# Substitutions in a nanobody against a Bradyrhizobium DUF4760 protein

The target was a DUF4760 domain-containing protein from Bradyrhizobium.

Target sequence: MAVDFGNVPQWITVGIAAMAGWLAYTSLQSQRVIARRRAAFDMFLKTETDEKMLTAFDKFHAGIQAMRKASSVEAFCISEDKETREHYFCIRKYLNIHELIAVGLREEVLDADVVYFYWGDTLTNHYSDAKPVLDFLAKREKNKYTYADLHELNAKWVARKAKATG

Starting nanobody, numbered sequentially: EVQLVESGGGLVKPGGSLRLSCAASGFTFSILRMAWFRQAPGKEREFVSAIFSNGEIIYADSVKGRFTISRDNAKNSLYLQMNSLRAEDTAVYYCAALPSQSGGPNRLYWGQGTLVTVSS

Folding the sequences together gives this model.
Amino acid sequence: MAVDFGNVPQWITVGIAAMAGWLAYTSLQSQRVIARRRAAFDMFLKTETDEKMLTAFDKFHAGIQAMRKASSVEAFCISEDKETREHYFCIRKYLNIHELIAVGLREEVLDADVVYFYWGDTLTNHYSDAKPVLDFLAKREKNKYTYADLHELNAKWVARKAKATG
Amino acid sequence: EVQLVESGGGLVKPGGSLRLSCAASGFTFSILRMAWFRQAPGKEREFVSAIFSNGEIIYADSVKGRFTISRDNAKNSLYLQMNSLRAEDTAVYYCAALPSQSGGPNRLYWGQGTLVTVSS
Repeated sequence: MAVDFGNVPQWITVGIAAMAGWLAYTSLQSQRVIARRRAAFDMFLKTETDEKMLTAFDKFHAGIQAMRKASSVEAFCISEDKETREHYFCIRKYLNIHELIAVGLREEVLDADVVYFYWGDTLTNHYSDAKPVLDFLAKREKNKYTYADLHELNAKWVARKAKATG
Repeated sequence: EVQLVESGGGLVKPGGSLRLSCAASGFTFSILRMAWFRQAPGKEREFVSAIFSNGEIIYADSVKGRFTISRDNAKNSLYLQMNSLRAEDTAVYYCAALPSQSGGPNRLYWGQGTLVTVSS
């Protein structure tokens, strides 16, 4: 038997619905924050134990050294020499990981505070090391949007660090 | 050999205060990024607060206004002043450090943890 509540004032019913909607909204926002922090934390735990990531960094570093020994950044980036091409591609693969992190921050899939704590210095240092390659790519029509999110994130974090010291 | 040792945990009533300490050794302390994390029973470890070598400070939203992170480079120590404690702050609190590294991915160093219990 259904219970008849009679003529419950409509403003009370609307108020209950509004409160329920607000509670659902705040619950969803809380879950999004927790998921972003979990994703960022899991990502960095994996990078500390993932042998492939450690190897990627070592090859990036070697690639940067090879770039610095080249006659010019352009000669390095366009070389058809097998060893030089491998160094260039290792730099690009590692930069692609940084762009993916920057995209994850822009799309709010990664928590900015956790990522900044873990990689704030790392990302800006690697960006600085790779800047000649990034500048070379930015001048080319087919690459003008390449690493766009990484460029933006680096500028934001450099400014953030400058404010903190100021 | 790097070591982080937390202390200052204990039992406290809701609304109370507690100050955690973390002594660091085997580091050049002044260049460390340092943080507090916590892990409640049955939950994943979560970020609480961080302090950078340049003095920048970050707090998780859940602790802003109640917790204060600080460091004393002369004593190689990190602190967390926890005020207005709530039952949901009950957790093992971990000190973490990221030394400056130019030659590889960051390696996060952890202490063993200190238990904070907030209960009537």

None of these binders was made or assayed; structures and outcomes alike are predictions.

## R to Y at position 33, L to I at 98, G to A at 104

The first mutant changed three binder residues. R33 in CDR1 hydrogen-bonded to the backbone of target F117 and Y118; in CDR3, L98 lay against both residues and G104 grazed target F57. Predicted affinity fell far below that of the starting design, which remained the current lead. No reliable binding mode emerged, and no single substitution could be blamed.

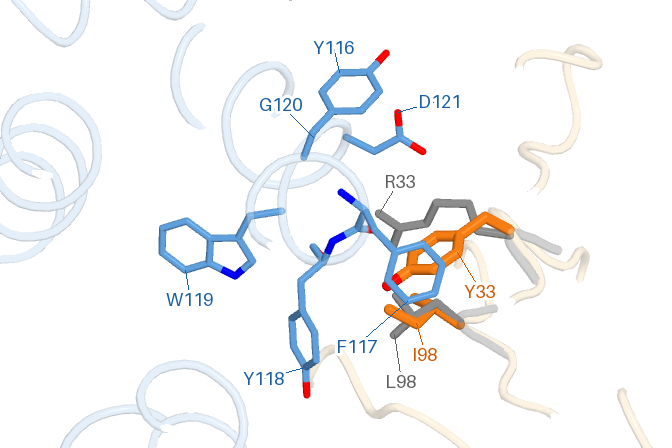
R to Y at 33 and L to I at 98, overlaid on the lead's pose, with old side chains gray, new ones orange and target Y116 to D121 blue. Throughout, dashed lines are the polar contacts of just the one model drawn; the description keeps to bonds found in a majority of the models.

## R to F at position 33, L to F at 98, G to D at 103

Phenylalanines replaced the same two partners of target F117 and Y118, and aspartate replaced G103 in CDR3, which brushed target F57. With all three present, the modelled hold loosened greatly and the placement became uncertain. Both triple mutants removed the hydrogen-bonding side chain at 33, a possible shared cause.

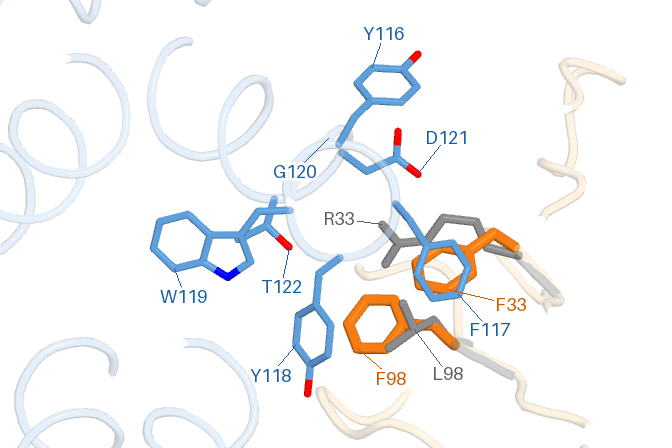
R to F at 33 and L to F at 98, overlaid on the lead's pose beside target Y116 to T122.

## L to Y at position 108

L108 in CDR3 rested against target F117 and Y118. The binder carrying tyrosine there was predicted to underperform the current lead badly. Its contacts were unresolved, but a rigid ring may fit these aromatics less well than leucine.

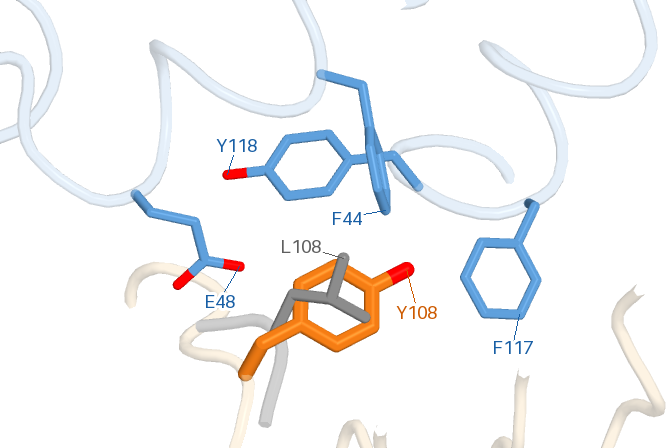
L to Y at 108, with target F44, E48, F117 and Y118.

## R to Y at position 107

R107 in CDR3 only just reached target E48. With tyrosine substituted, the computed complex weakened sharply and had no dependable geometry. Lost charge attraction may have contributed, though so slight a contact hardly explains the drop.

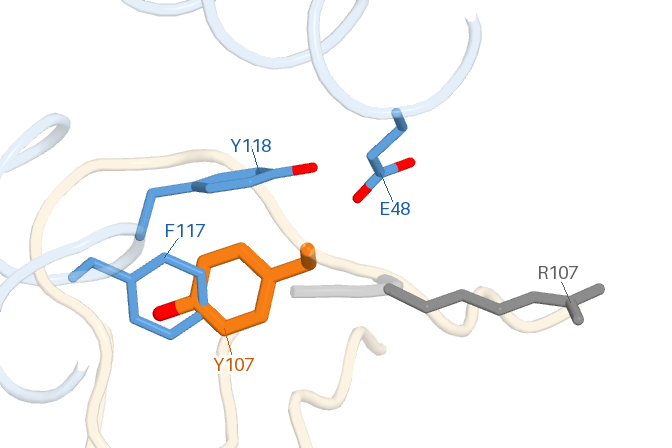
R to Y at 107, overlaid on the lead's pose beside target E48, F117 and Y118.

## I to M at position 58, Y to V at 59, R to K at 107

In CDR2, I58 leaned on target D113 and Y59 skimmed it, while R107 lay at the edge of target E48. The predictions placed this mutant below the current lead. Its pose was doubtful, and the three effects could not be separated.

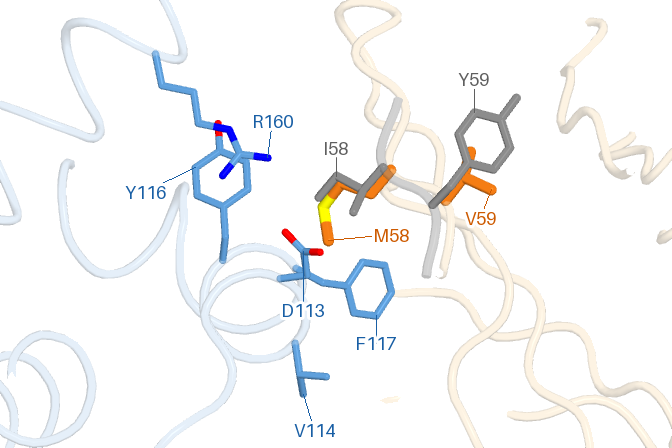
I to M at 58 and Y to V at 59, with target D113, V114, Y116, F117 and R160.

## E to L at position 56

E56 in CDR2 formed a salt bridge with target R160, hydrogen-bonded to Y116 and touched A164. The leucine mutant looked like a far worse binder in the model. It could not be placed reliably, plausibly because leucine supports neither polar interaction.

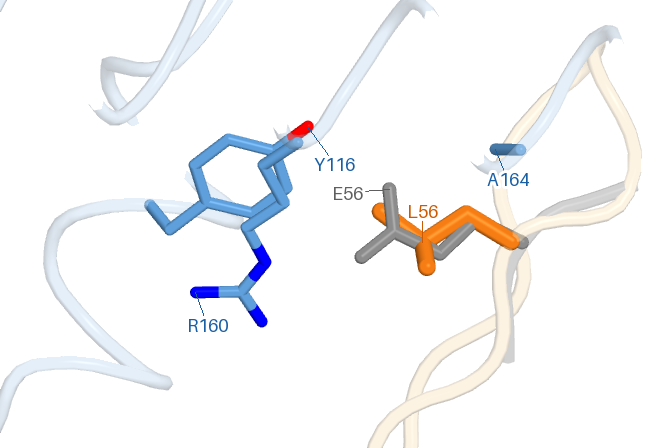
E to L at 56, with target Y116, R160 and A164.

## A to F at position 35

A35 in CDR1 sat against target F117. Phenylalanine there lowered predicted affinity steeply and left no convincing pose. The target's ring probably needs the room that alanine leaves.

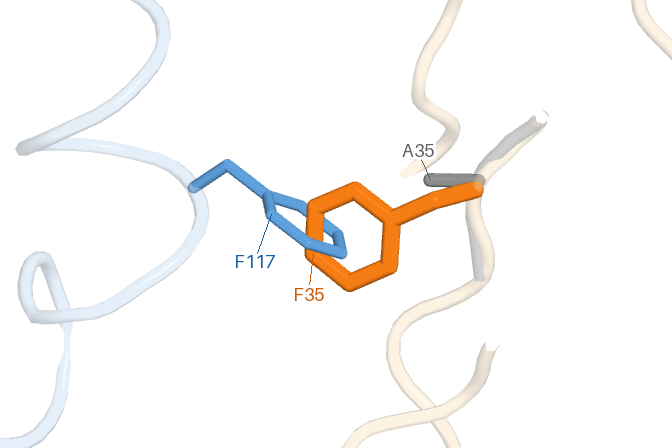
A to F at 35, overlaid on the lead's pose beside target F117.

## S to G at position 102

S102 in CDR3 had no lasting contact with the target. With glycine in its place, the binder's grip was expected to stay about the same. Glycine found no steady partner either, suggesting that the serine contributed little, and the substitution was not kept.

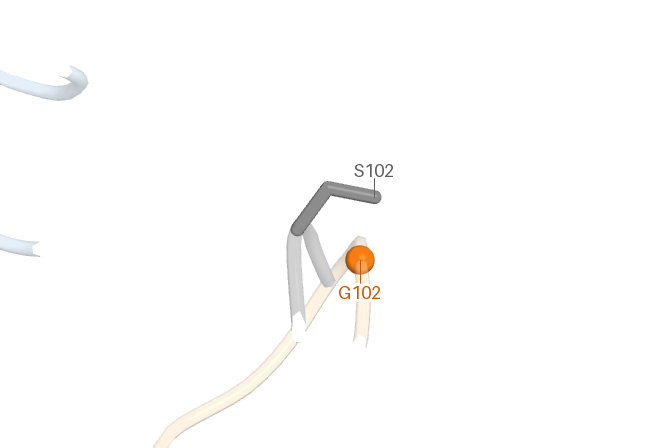
S to G at 102, with no target residue near enough to draw.

## A to I at position 50

A50 in CDR2 also abutted target F117. The isoleucine mutant was predicted to underperform the current lead. Its placement was uncertain, but a branched side chain would likely crowd that ring.

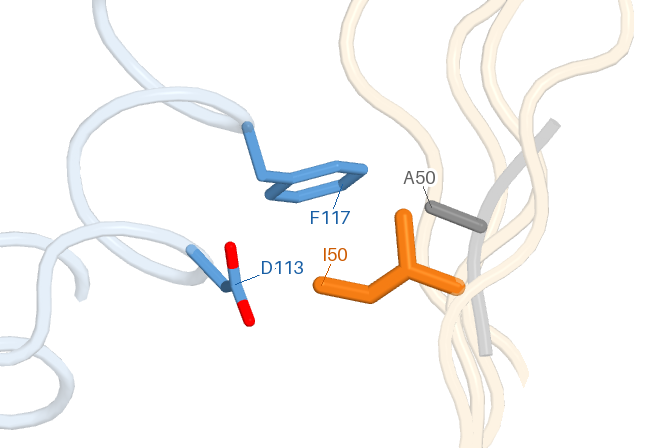
A to I at 50, with target D113 and F117.

## Y to E at position 59

The binder's Y59 made only glancing contact with target D113. Glutamate there weakened the modelled complex. No trustworthy contacts emerged, so repulsion between the two carboxylates is only a guess.

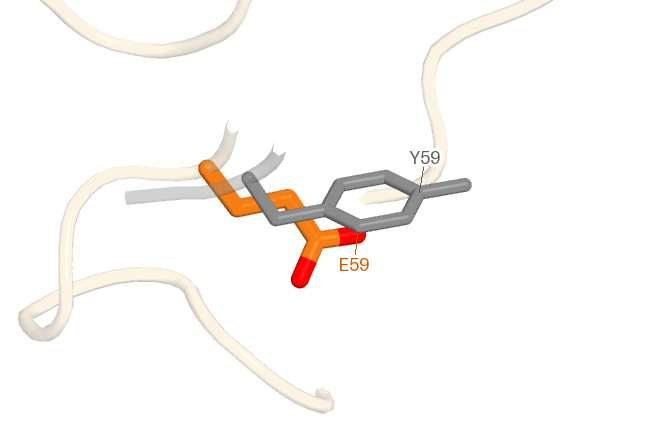
Y to E at 59, with no target residue near enough to draw.

## N to L at position 54

N54 in CDR2 lay against target T165. The calculation put the leucine mutant far below the current lead, without a settled pose. That modest contact does not explain the loss; asparagine may instead help shape the loop.

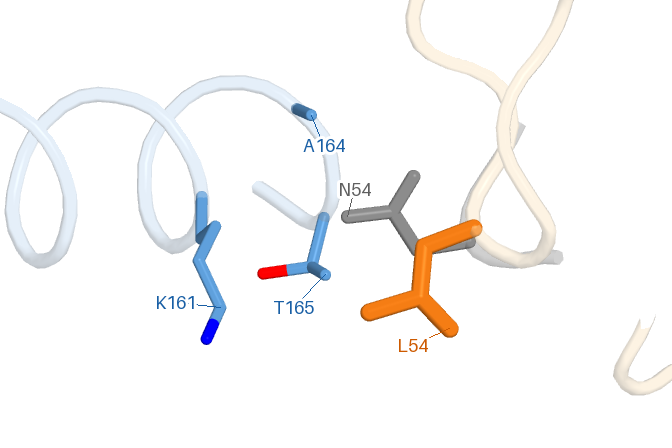
N to L at 54, with target K161, A164 and T165.

## N to L at position 106

N106 in CDR3 rested on target Y118 and hydrogen-bonded to its backbone and to target T122. In the prediction, the leucine mutant looked like a worse binder. Its pose was unclear; leucine perhaps gave up those bonds with nothing in return.

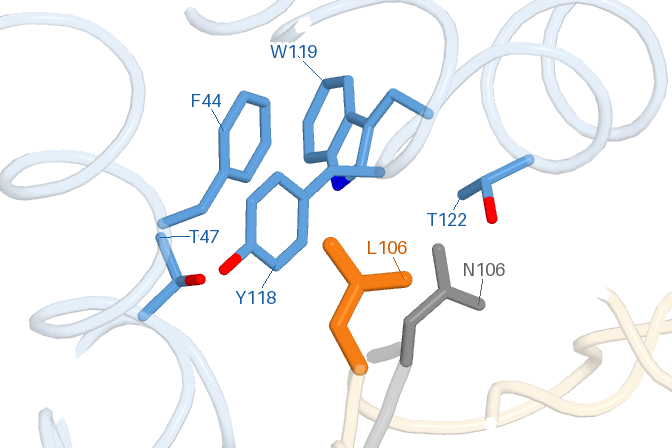
N to L at 106, with target F44, T47, Y118, W119 and T122.

## A to Y at position 50

Tyrosine next replaced the binder's A50 beside target F117. Predicted affinity dropped heavily, and no credible pose remained. The penalty exceeded isoleucine's, consistent with crowding that grows with side-chain size.

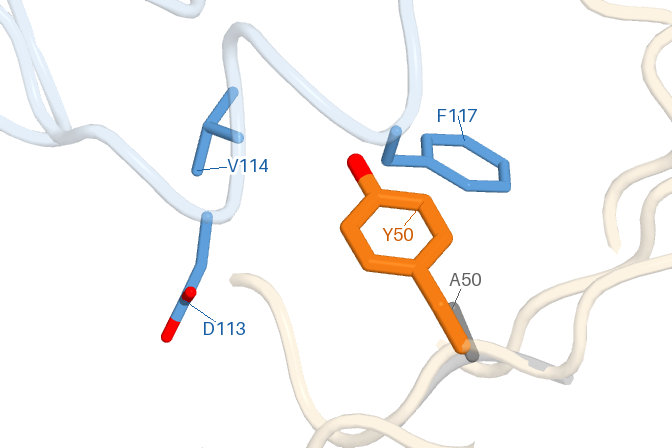
A to Y at 50, overlaid on the lead's pose beside target D113, V114 and F117.

## E to I at position 56

Isoleucine replaced the binder's E56, the partner of target Y116, R160 and A164. The computed hold loosened greatly, leaving the starting design as the current lead. As with leucine, placement was unreliable, suggesting that this site needs a polar group.

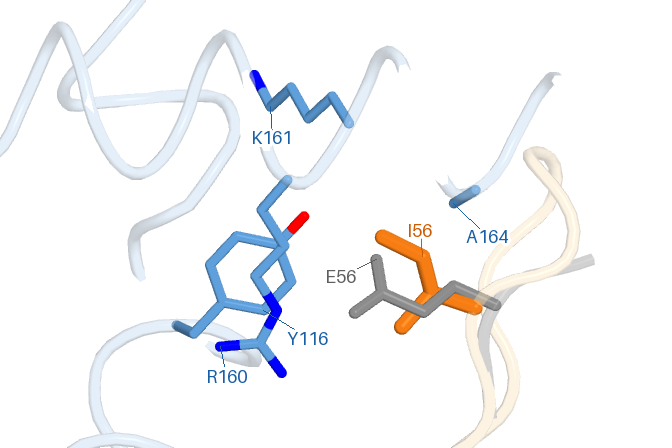
E to I at 56, overlaid on the lead's pose beside target Y116, R160, K161 and A164.

## R to K at position 33, S to Y at 102, N to P at 106

The binder's R33 bonded to the target backbone at F117 and Y118, S102 had no steady partner, and N106 bonded to target Y118 and T122. This mutant was predicted to outperform the current lead, and all three substitutions were carried forward.

K33 kept the backbone bond to target F117, lay against that residue and gained a salt bridge with D121. Y102 reached target N125 and D129, hydrogen-bonding to the latter. P106 stayed on target Y118 without asparagine's bonds, while binder E56 lost its packing against target Y116. The new polar contacts and a loop stiffened by proline may all have helped, but none was isolated.

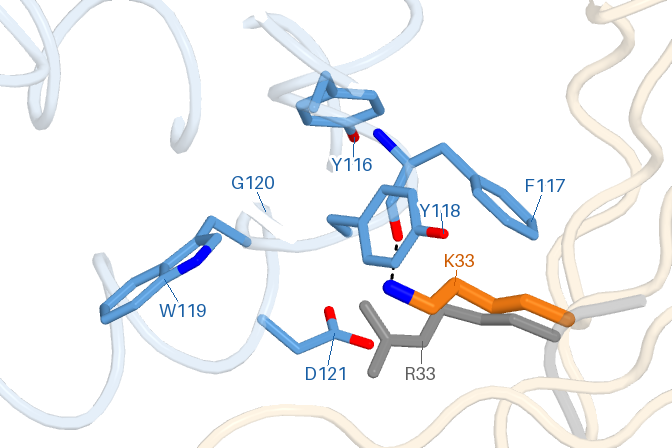
R to K at 33, with target Y116 to D121.

## G to W at position 103

G103 in CDR3 merely brushed target F57. With tryptophan there, the modelled complex strengthened, and this mutant became the current lead.

The indole settled against target F60, H61 and I64, and binder Y102 gained a backbone hydrogen bond to target H126. In CDR2, N54 lost contact with target T165, and E56 its hydrogen bond to target Y116. Covering a largely hydrophobic helix face probably outweighed those losses.

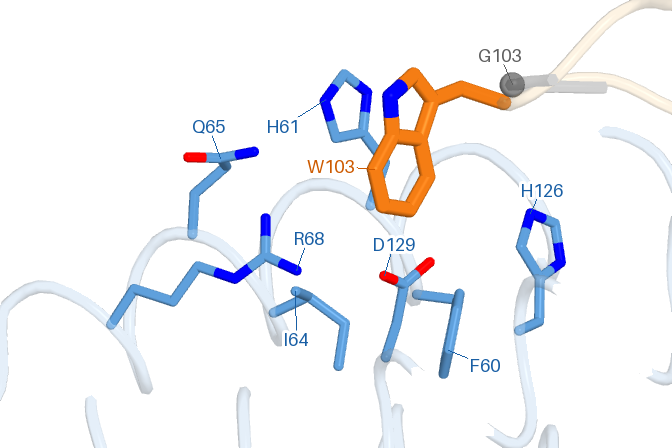
G to W at 103, with target residues including F60, H61, I64 and H126.

## E to Q at position 56

The binder's E56 still formed its salt bridge with target R160 and touched A164. The predictions placed glutamine about level with the current lead, so glutamate stayed.

Q56 lost the salt bridge but kept the A164 contact and hydrogen-bonded to target Y116. Although leucine and isoleucine were tried in an earlier background, the comparison suggests that polarity matters more here than charge.

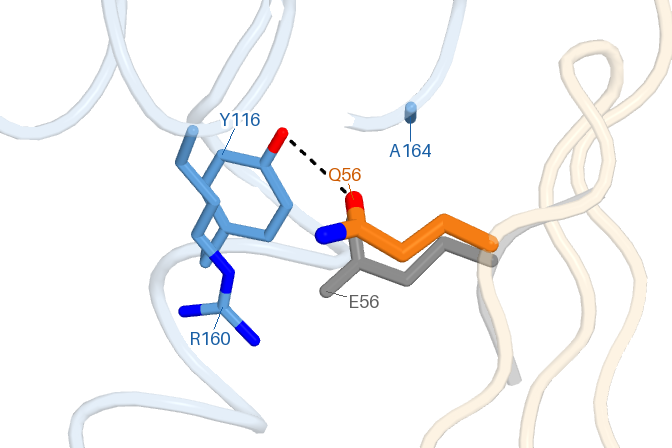
E to Q at 56, with target Y116, R160 and A164.

## G to K at position 104

G104 in CDR3 scarcely touched target F57. The lysine mutant looked like a far better binder in the model and became the current lead. K104 also only grazed F57, so its contacts do not explain the gain; replacing a flexible glycine may have steadied the loop.

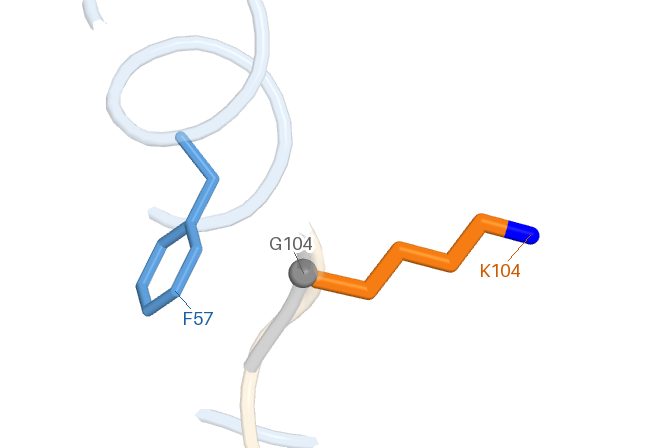
G to K at 104, with target F57.

## The final design and what the target wants

The best design, predicted to bind far better than the start, carried R to K at position 33, S to Y at 102, G to W at 103, G to K at 104 and N to P at 106. Its interface was modelled with confidence.

Final sequence: EVQLVESGGGLVKPGGSLRLSCAASGFTFSILKMAWFRQAPGKEREFVSAIFSNGEIIYADSVKGRFTISRDNAKNSLYLQMNSLRAEDTAVYYCAALPSQYWKPPRLYWGQGTLVTVSS

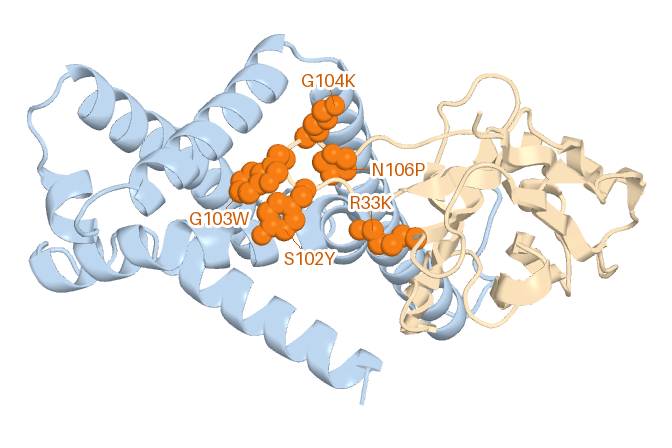
The final complex, with the target pale blue, the binder pale orange and the substituted side chains as orange spheres.

The predictions favor a close hydrophobic fit around target F117 and Y118, built from small alanines at binder positions 35 and 50, F52, and leucines at 98 and 108. In the framework, F37 and W110 covered target F41 and E44 paired with target R38, though none was varied. They also favor polar partners: lysine at 33 for the target's F117 backbone and D121, and glutamate or glutamine at 56 near Y116 and R160.

In CDR3, they favor tryptophan at 103 against target F60 and H61, lysine at 104 and, as a set with K33, tyrosine at 102 toward target D129 and proline at 106 on target Y118 and W119. They argue against bulk at binder positions 35 and 50, aliphatic side chains at 56, leucine at 54 or 106, glutamate at 59 and tyrosine at 107 or 108.